Side-chain requirements of a minibinder against 2-aminomuconate deaminase

The target is 2-aminomuconate deaminase from Mycobacteriaceae: MTISYSSPEVGYLDQTAFKKLGFTQNVWAGDTLYLSGIAPFTGGDPEFVVEGIGSMKEQAAFILDILLKLLEAEGLTYSNLVALTVYVTSSEEFFGVAPLLVEAFGDRAPTQTLVGVSELAHPEQRIEITAIAVRG

The starting design is a minibinder of 92 residues: NAAKKRAKSLIKRMKDLIKRMEDELKAGNLSPKAEKKLRKVLKKLKRLAKRFKKAYKKYKNSSEEVLMAVVLKYRPPFYELTVEFLKIMAKP

Here is the predicted structure of the unmutated complex.
Amino acid sequence: MTISYSSPEVGYLDQTAFKKLGFTQNVWAGDTLYLSGIAPFTGGDPEFVVEGIGSMKEQAAFILDILLKLLEAEGLTYSNLVALTVYVTSSEEFFGVAPLLVEAFGDRAPTQTLVGVSELAHPEQRIEITAIAVRG
Amino acid sequence: NAAKKRAKSLIKRMKDLIKRMEDELKAGNLSPKAEKKLRKVLKKLKRLAKRFKKAYKKYKNSSEEVLMAVVLKYRPPFYELTVEFLKIMAKP
């Protein structure tokens, strides 16, 4: 099984931020792609800029856009997604946002787990999404 | 200042999305229905970007609160158009 690592430049975090924080955005294990959780951020070196402050819906739209770019960097699309975990600071707010995911994924929606948490990496962050995709 | 940074970021994000939409239209991989939808969304995005850039020029030297209010007026419709683009790309 081949393991490969990349953090594609897609207008997400600064390339230097991945090294400073010690993680990789995209990791292949054979035909399975593991993506680090995507936060509604840009920058990260020296500091994160939070996108969509005050709106989980806007934060979700940002995250879904970055997710698509990360998949496209690997020659994939949303239809290659098999699993999502969605971390939110309010499950109630997320139910108002969930239609955005339905519309983006359509007939080939991945599995989904929703987890309510007391905090995420930044006080203004309301949502983070981690994903697994497969080739082919 | 924070409002200027956010305004410039939004301008850049609008430009990037316009380029992505134009690239998809050039690639020719969309169905006729998806292409028609994308051309409509692109037109709306270009108008929004033009109006926001004009508003930025008018208010860039205003107070932090006034400039931030301009950003917050234009940010939601930008993300709505982002969603429309993603829907098209889900079913090209």

The site centres on a helical stretch of the target from Lys57 to Glu72, where nonpolar Ala61, Phe62, Leu64 and Leu68 lie among charged residues. It is flanked by a loop carrying Glu51 and a helix carrying Leu100, Glu103 and Ala104. The binder meets this surface with its first and third helices. All structures and binding effects described here are computed predictions, not experimental measurements.

The first design introduces V83I+K87A in the third helix, where Val83 rests on target Leu100 and Lys87 on target Glu103. Predicted affinity rises sharply, making this the running best. Ile83 reaches target Lys57 and Ala61 as well as Leu100, while Ala87 still meets Glu103. Fuller packing by isoleucine is a plausible cause, although neither mutation is tested alone.

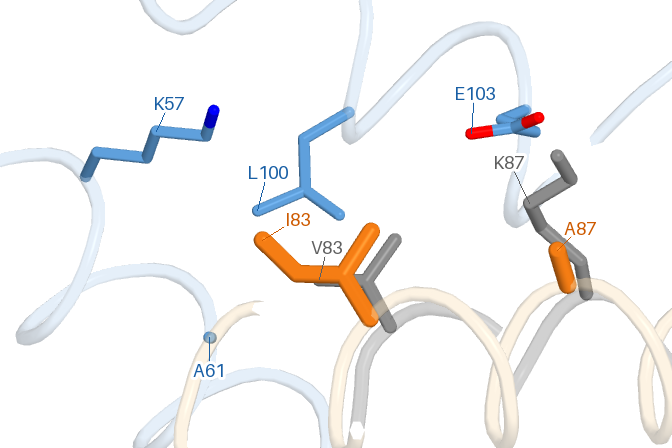
V83I+K87A near target Lys57, Ala61, Leu100 and Glu103, with old side chains gray, new ones orange and target residues blue. Only one of the repeated predictions is pictured each time, with dashes for its possible hydrogen bonds; some don't hold up in repeat predictions, and the text doesn't count them.

T82L replaces a neighbouring threonine that only grazes target Ala61 and Asp65. Predicted affinity is higher, and the mutation is carried forward. Leu82 packs against both residues, and binder Arg13 gains packing against target Glu51. The longer nonpolar side chain probably fills space that threonine leaves open.

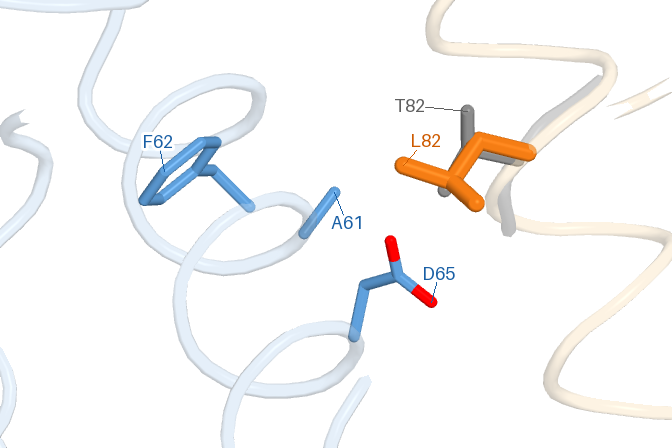
T82L beside target Ala61, Phe62 and Asp65.

In the first helix, R20N removes an arginine that forms a salt bridge with target Asp65 and lies against the similarly charged Lys69. Predicted affinity falls. Asn20 merely brushes Lys69, and binder Arg13 loses its packing on target Glu51. The bridge appears to be worth more than any relief from charge repulsion.

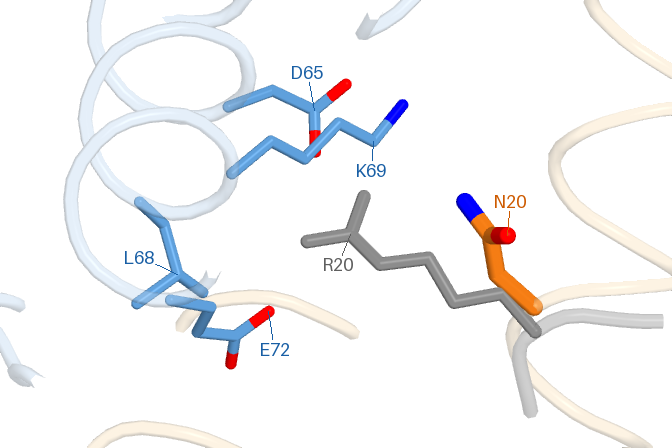
R20N with target Asp65, Leu68, Lys69 and Glu72.

R13Q+E80D alters two charged positions. Arg13, in the first helix, pairs with target Glu51 and contacts Phe62, while Glu80, in the third, pairs with target Lys57. Predicted affinity is essentially unchanged, and the running best stands. Gln13 hydrogen-bonds to Glu51 without reaching Phe62, and Asp80 keeps the salt bridge. Both replacements may preserve enough polar contact, though opposing effects could also cancel.

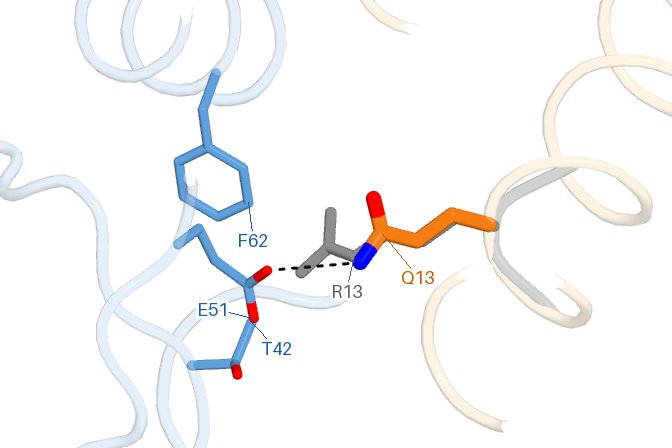
R13Q near target Thr42, Glu51 and Phe62.

R20Q substitutes glutamine for the arginine that engages target Asp65 and Lys69. The result is a lower predicted affinity. Gln20 makes only marginal contact with either, and binder Arg13 again loses packing on target Glu51. Although longer than asparagine, this neutral amide seems no substitute for a positive charge.

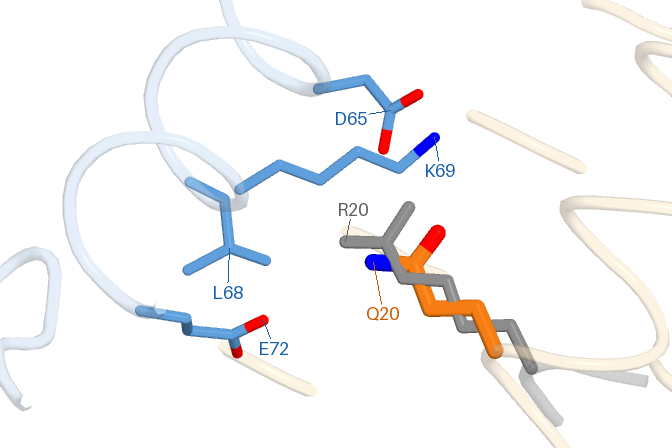
R20Q with target Asp65, Leu68, Lys69 and Glu72.

E80F puts an aromatic ring in place of the glutamate paired with target Lys57. Predicted affinity falls steeply. The complex cannot be modelled reliably, so the new contacts are unknown, but phenylalanine cannot form the salt bridge, which is a likely reason.

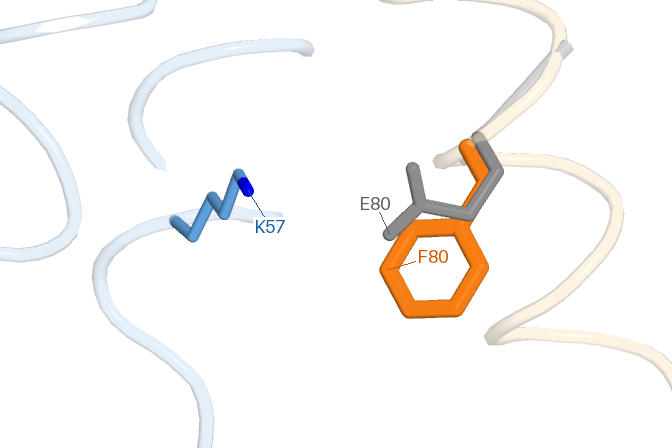
E80F beside target Lys57.

R13K+E80M changes the arginine touching target Glu51 and Phe62 together with the glutamate bridging to target Lys57. Predicted affinity is much lower. Lys13 retains the Glu51 salt bridge but not the packing, and Met80 finds no stable partner. The lysine may contribute, but the tolerance of aspartate and the cost of phenylalanine point to the missing negative charge at position 80.

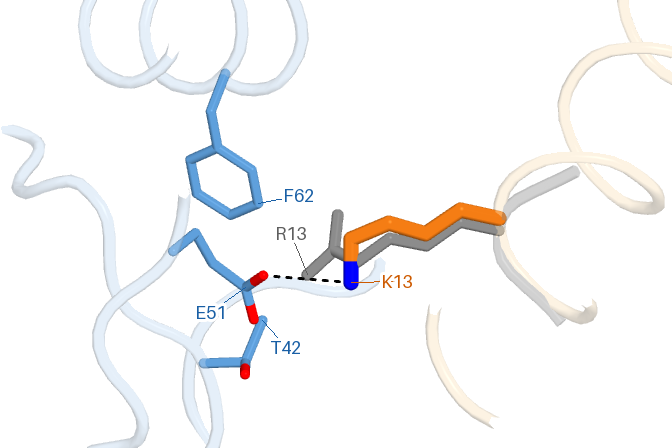
R13K near target Thr42, Glu51 and Phe62.

R75P affects a third-helix arginine that lies on target Gly52, hydrogen-bonds to the Ile53 backbone and forms a salt bridge with Glu58. Here predicted affinity falls. Pro75 retains only a faint contact with Glu58. Binder Tyr79 gains a hydrogen bond to target Glu51, but binder Arg13 and Leu86 lose packing on Glu51 and Leu64, respectively. Proline lacks arginine's charge and hydrogen-bond donors, which probably loosens this edge of the interface.

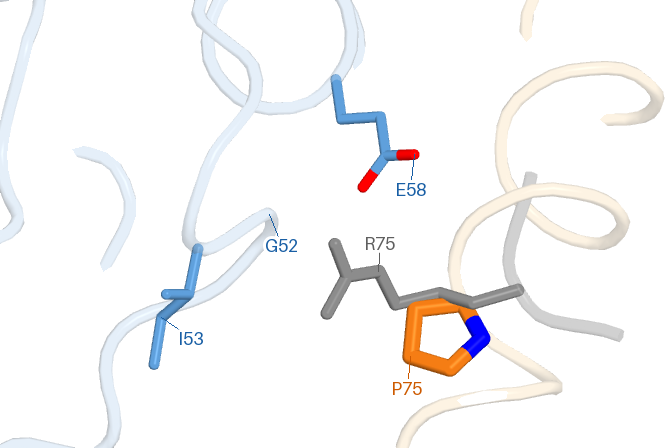
R75P with target Gly52, Ile53 and Glu58.

R20W places a bulky ring where arginine contacts target Asp65 and Lys69. A large fall in predicted affinity follows. Trp20 lies against target Leu68 and Lys69, but the Asp65 bridge disappears, as do binder Arg13's packing and salt bridge with target Glu51. Added nonpolar contact apparently cannot repay the lost charge pairing.

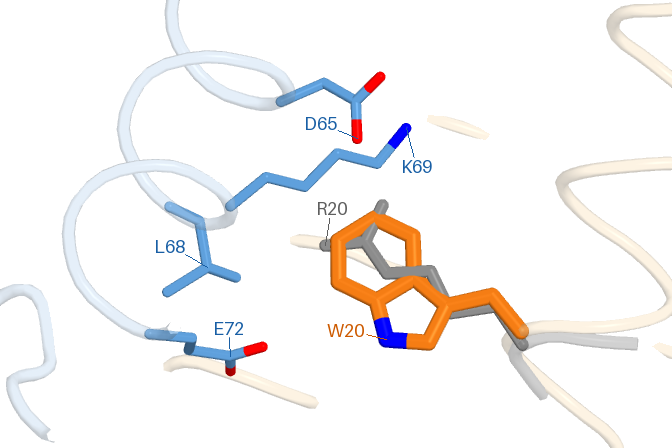
R20W with target Asp65, Leu68, Lys69 and Glu72.

L82H exchanges the leucine seated on target Ala61 and Asp65 for histidine. Predicted affinity is far below that of the running best. No dependable binding geometry emerges, so contacts cannot explain the result, though a rigid, polar ring may fit poorly where leucine packs well.

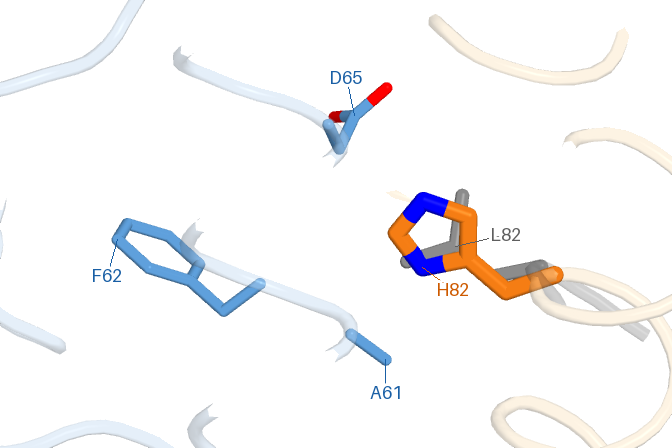
L82H beside target Ala61, Phe62 and Asp65.

R13N+L86V shortens a side chain on each contacting helix: Arg13, which meets target Glu51 and Phe62, and Leu86, which meets target Leu64 and Asp65. Predicted affinity falls substantially. Asn13 scarcely reaches Glu51, while Val86 keeps Asp65 but trades Leu64 for target Tyr78. The lost salt bridge, the altered packing or valine's weaker helix preference could each be responsible.

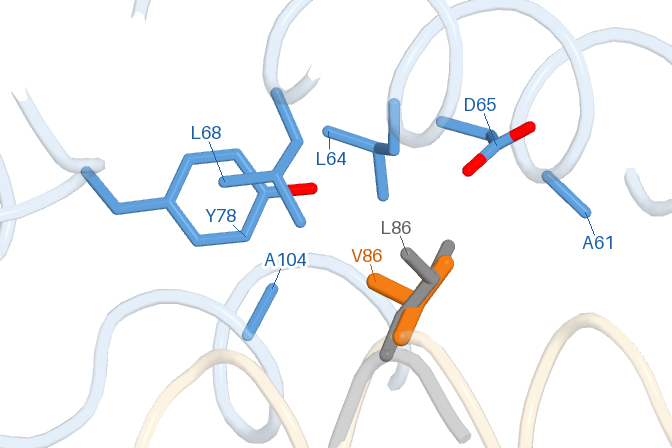
L86V among target Ala61, Leu64, Asp65, Leu68, Tyr78 and Ala104.

Near the end of the third helix, M89F replaces a methionine resting on target Leu68. This design has lower predicted affinity. Phe89 still contacts Leu68, and binder Ala90 gains contact with target Phe105, so the contacts offer no clear explanation. Flexible methionine may simply fit better.

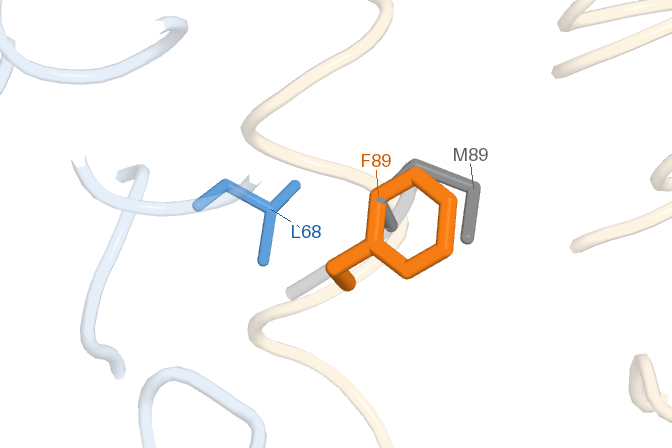
M89F beside target Leu68.

A90G+K91N spans the junction of the third helix and the following loop, where Ala90 sits on target Ala104 and Lys91 has no persistent partner. Predicted affinity rises, and both mutations join the running best. Gly90 only skims target Tyr78 and Ala104, while Asn91 hydrogen-bonds to the backbone of target Glu103. That bond may supply the gain, perhaps helped by glycine's small size, but the two effects are not separated.

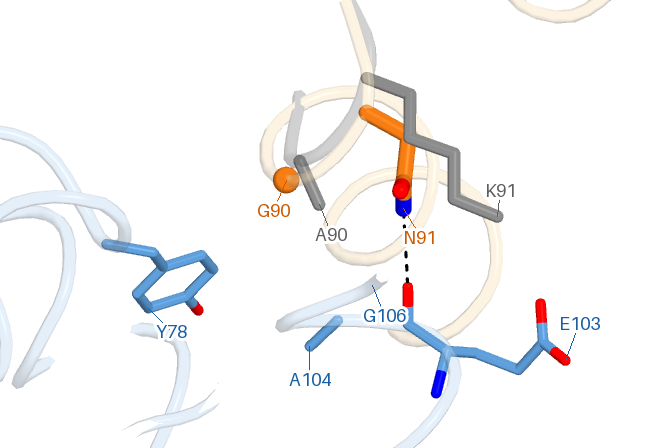
A90G+K91N with target Tyr78, Glu103, Ala104 and Gly106.

G90L enlarges the glycine lying lightly against target Tyr78 and Ala104. Predicted affinity is far lower. Leu90 packs against both and against target Phe105, yet binder Ala87 and Asn91 lose their respective packing and hydrogen bond with target Glu103. The added bulk probably props this end of the binder away from more useful contacts.

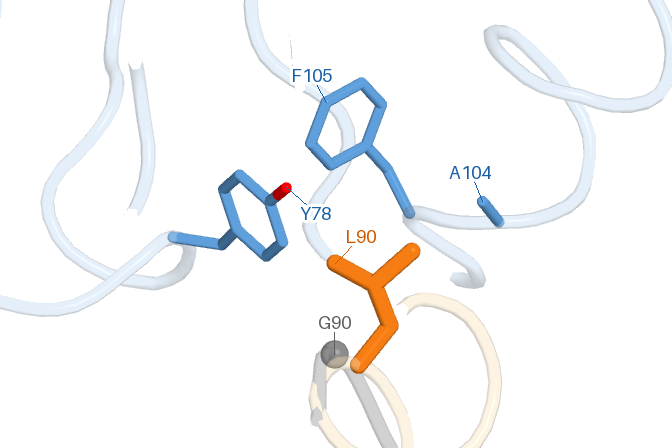
G90L with target Tyr78, Ala104 and Phe105.

R13I+Y79K replaces two residues that share target Phe62: Arg13, which also pairs with Glu51, and third-helix Tyr79, which also rests on Glu58. Predicted affinity falls sharply. The binder's placement is too uncertain to assign contacts. Losing the salt bridge, the aromatic packing or both could account for the decline.

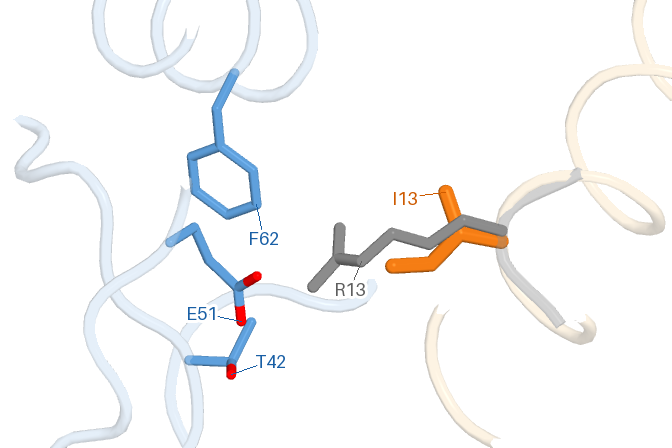
R13I laid onto the earlier design's pose, near target Thr42, Glu51 and Phe62.

L82F+I83V enlarges the leucine on target Ala61 and Asp65 and shortens the isoleucine on target Lys57, Ala61 and Leu100. Predicted affinity is much lower. Phe82 keeps the same partners, Val83 gives up Lys57 and gains target Glu103 and Ala104, and the binder shifts. Some contacts form elsewhere, but binder Arg6 loses its hydrogen bond to the target Val50 backbone. Crowding by the ring and reduced filling by valine are both plausible causes.

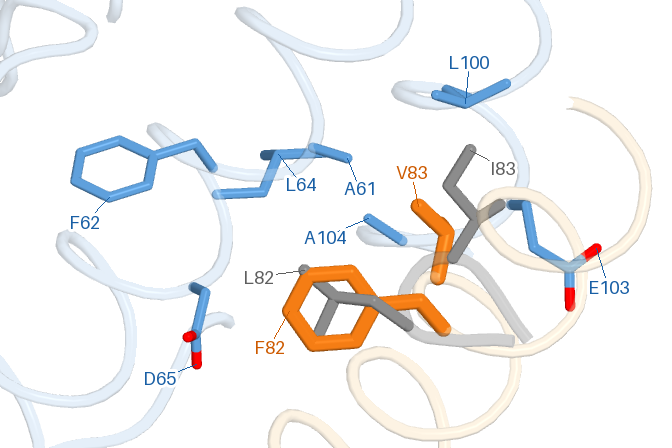
L82F+I83V among target Ala61, Asp65, Leu100, Glu103 and Ala104.

The best design overall carries T82L+V83I+K87A+A90G+K91N and has a far higher predicted affinity than the start. Its sequence is: NAAKKRAKSLIKRMKDLIKRMEDELKAGNLSPKAEKKLRKVLKKLKRLAKRFKKAYKKYKNSSEEVLMAVVLKYRPPFYELLIEFLAIMGNP

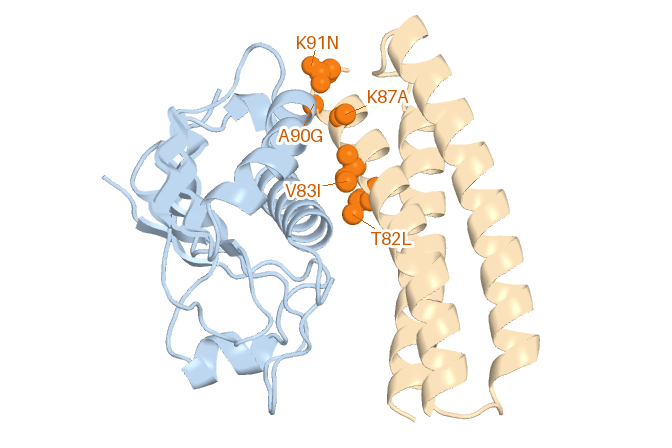
The final complex, with the target pale blue, the binder pale orange and side chains that differ from the start as orange spheres.

Against this target, the predictions favor a nonpolar face on the binder's third helix. Leu82, Ile83 and Leu86 cover the patch around target Ala61, Leu64 and Leu100, flanked by binder Tyr79 on Phe62 and Met89 on Leu68. Complementary charges surround this core: binder Arg20 for target Asp65, Arg75 for Glu58, and an acidic residue at 80 for Lys57. Binder Arg6 and Arg13 pair with target Glu51, although glutamine at 13 is tolerated alongside Asp80. At the helix end, the favored combination is small residues at 87 and 90, with Asn91 reaching the target backbone.

The predictions disfavor neutral replacements at binder positions 20 and 80, proline at 75, histidine at 82, phenylalanine at 89 and possibly 82, and bulk at 90. Extra packing appears helpful where it fills available space and leaves the surrounding salt bridges and hydrogen bonds intact.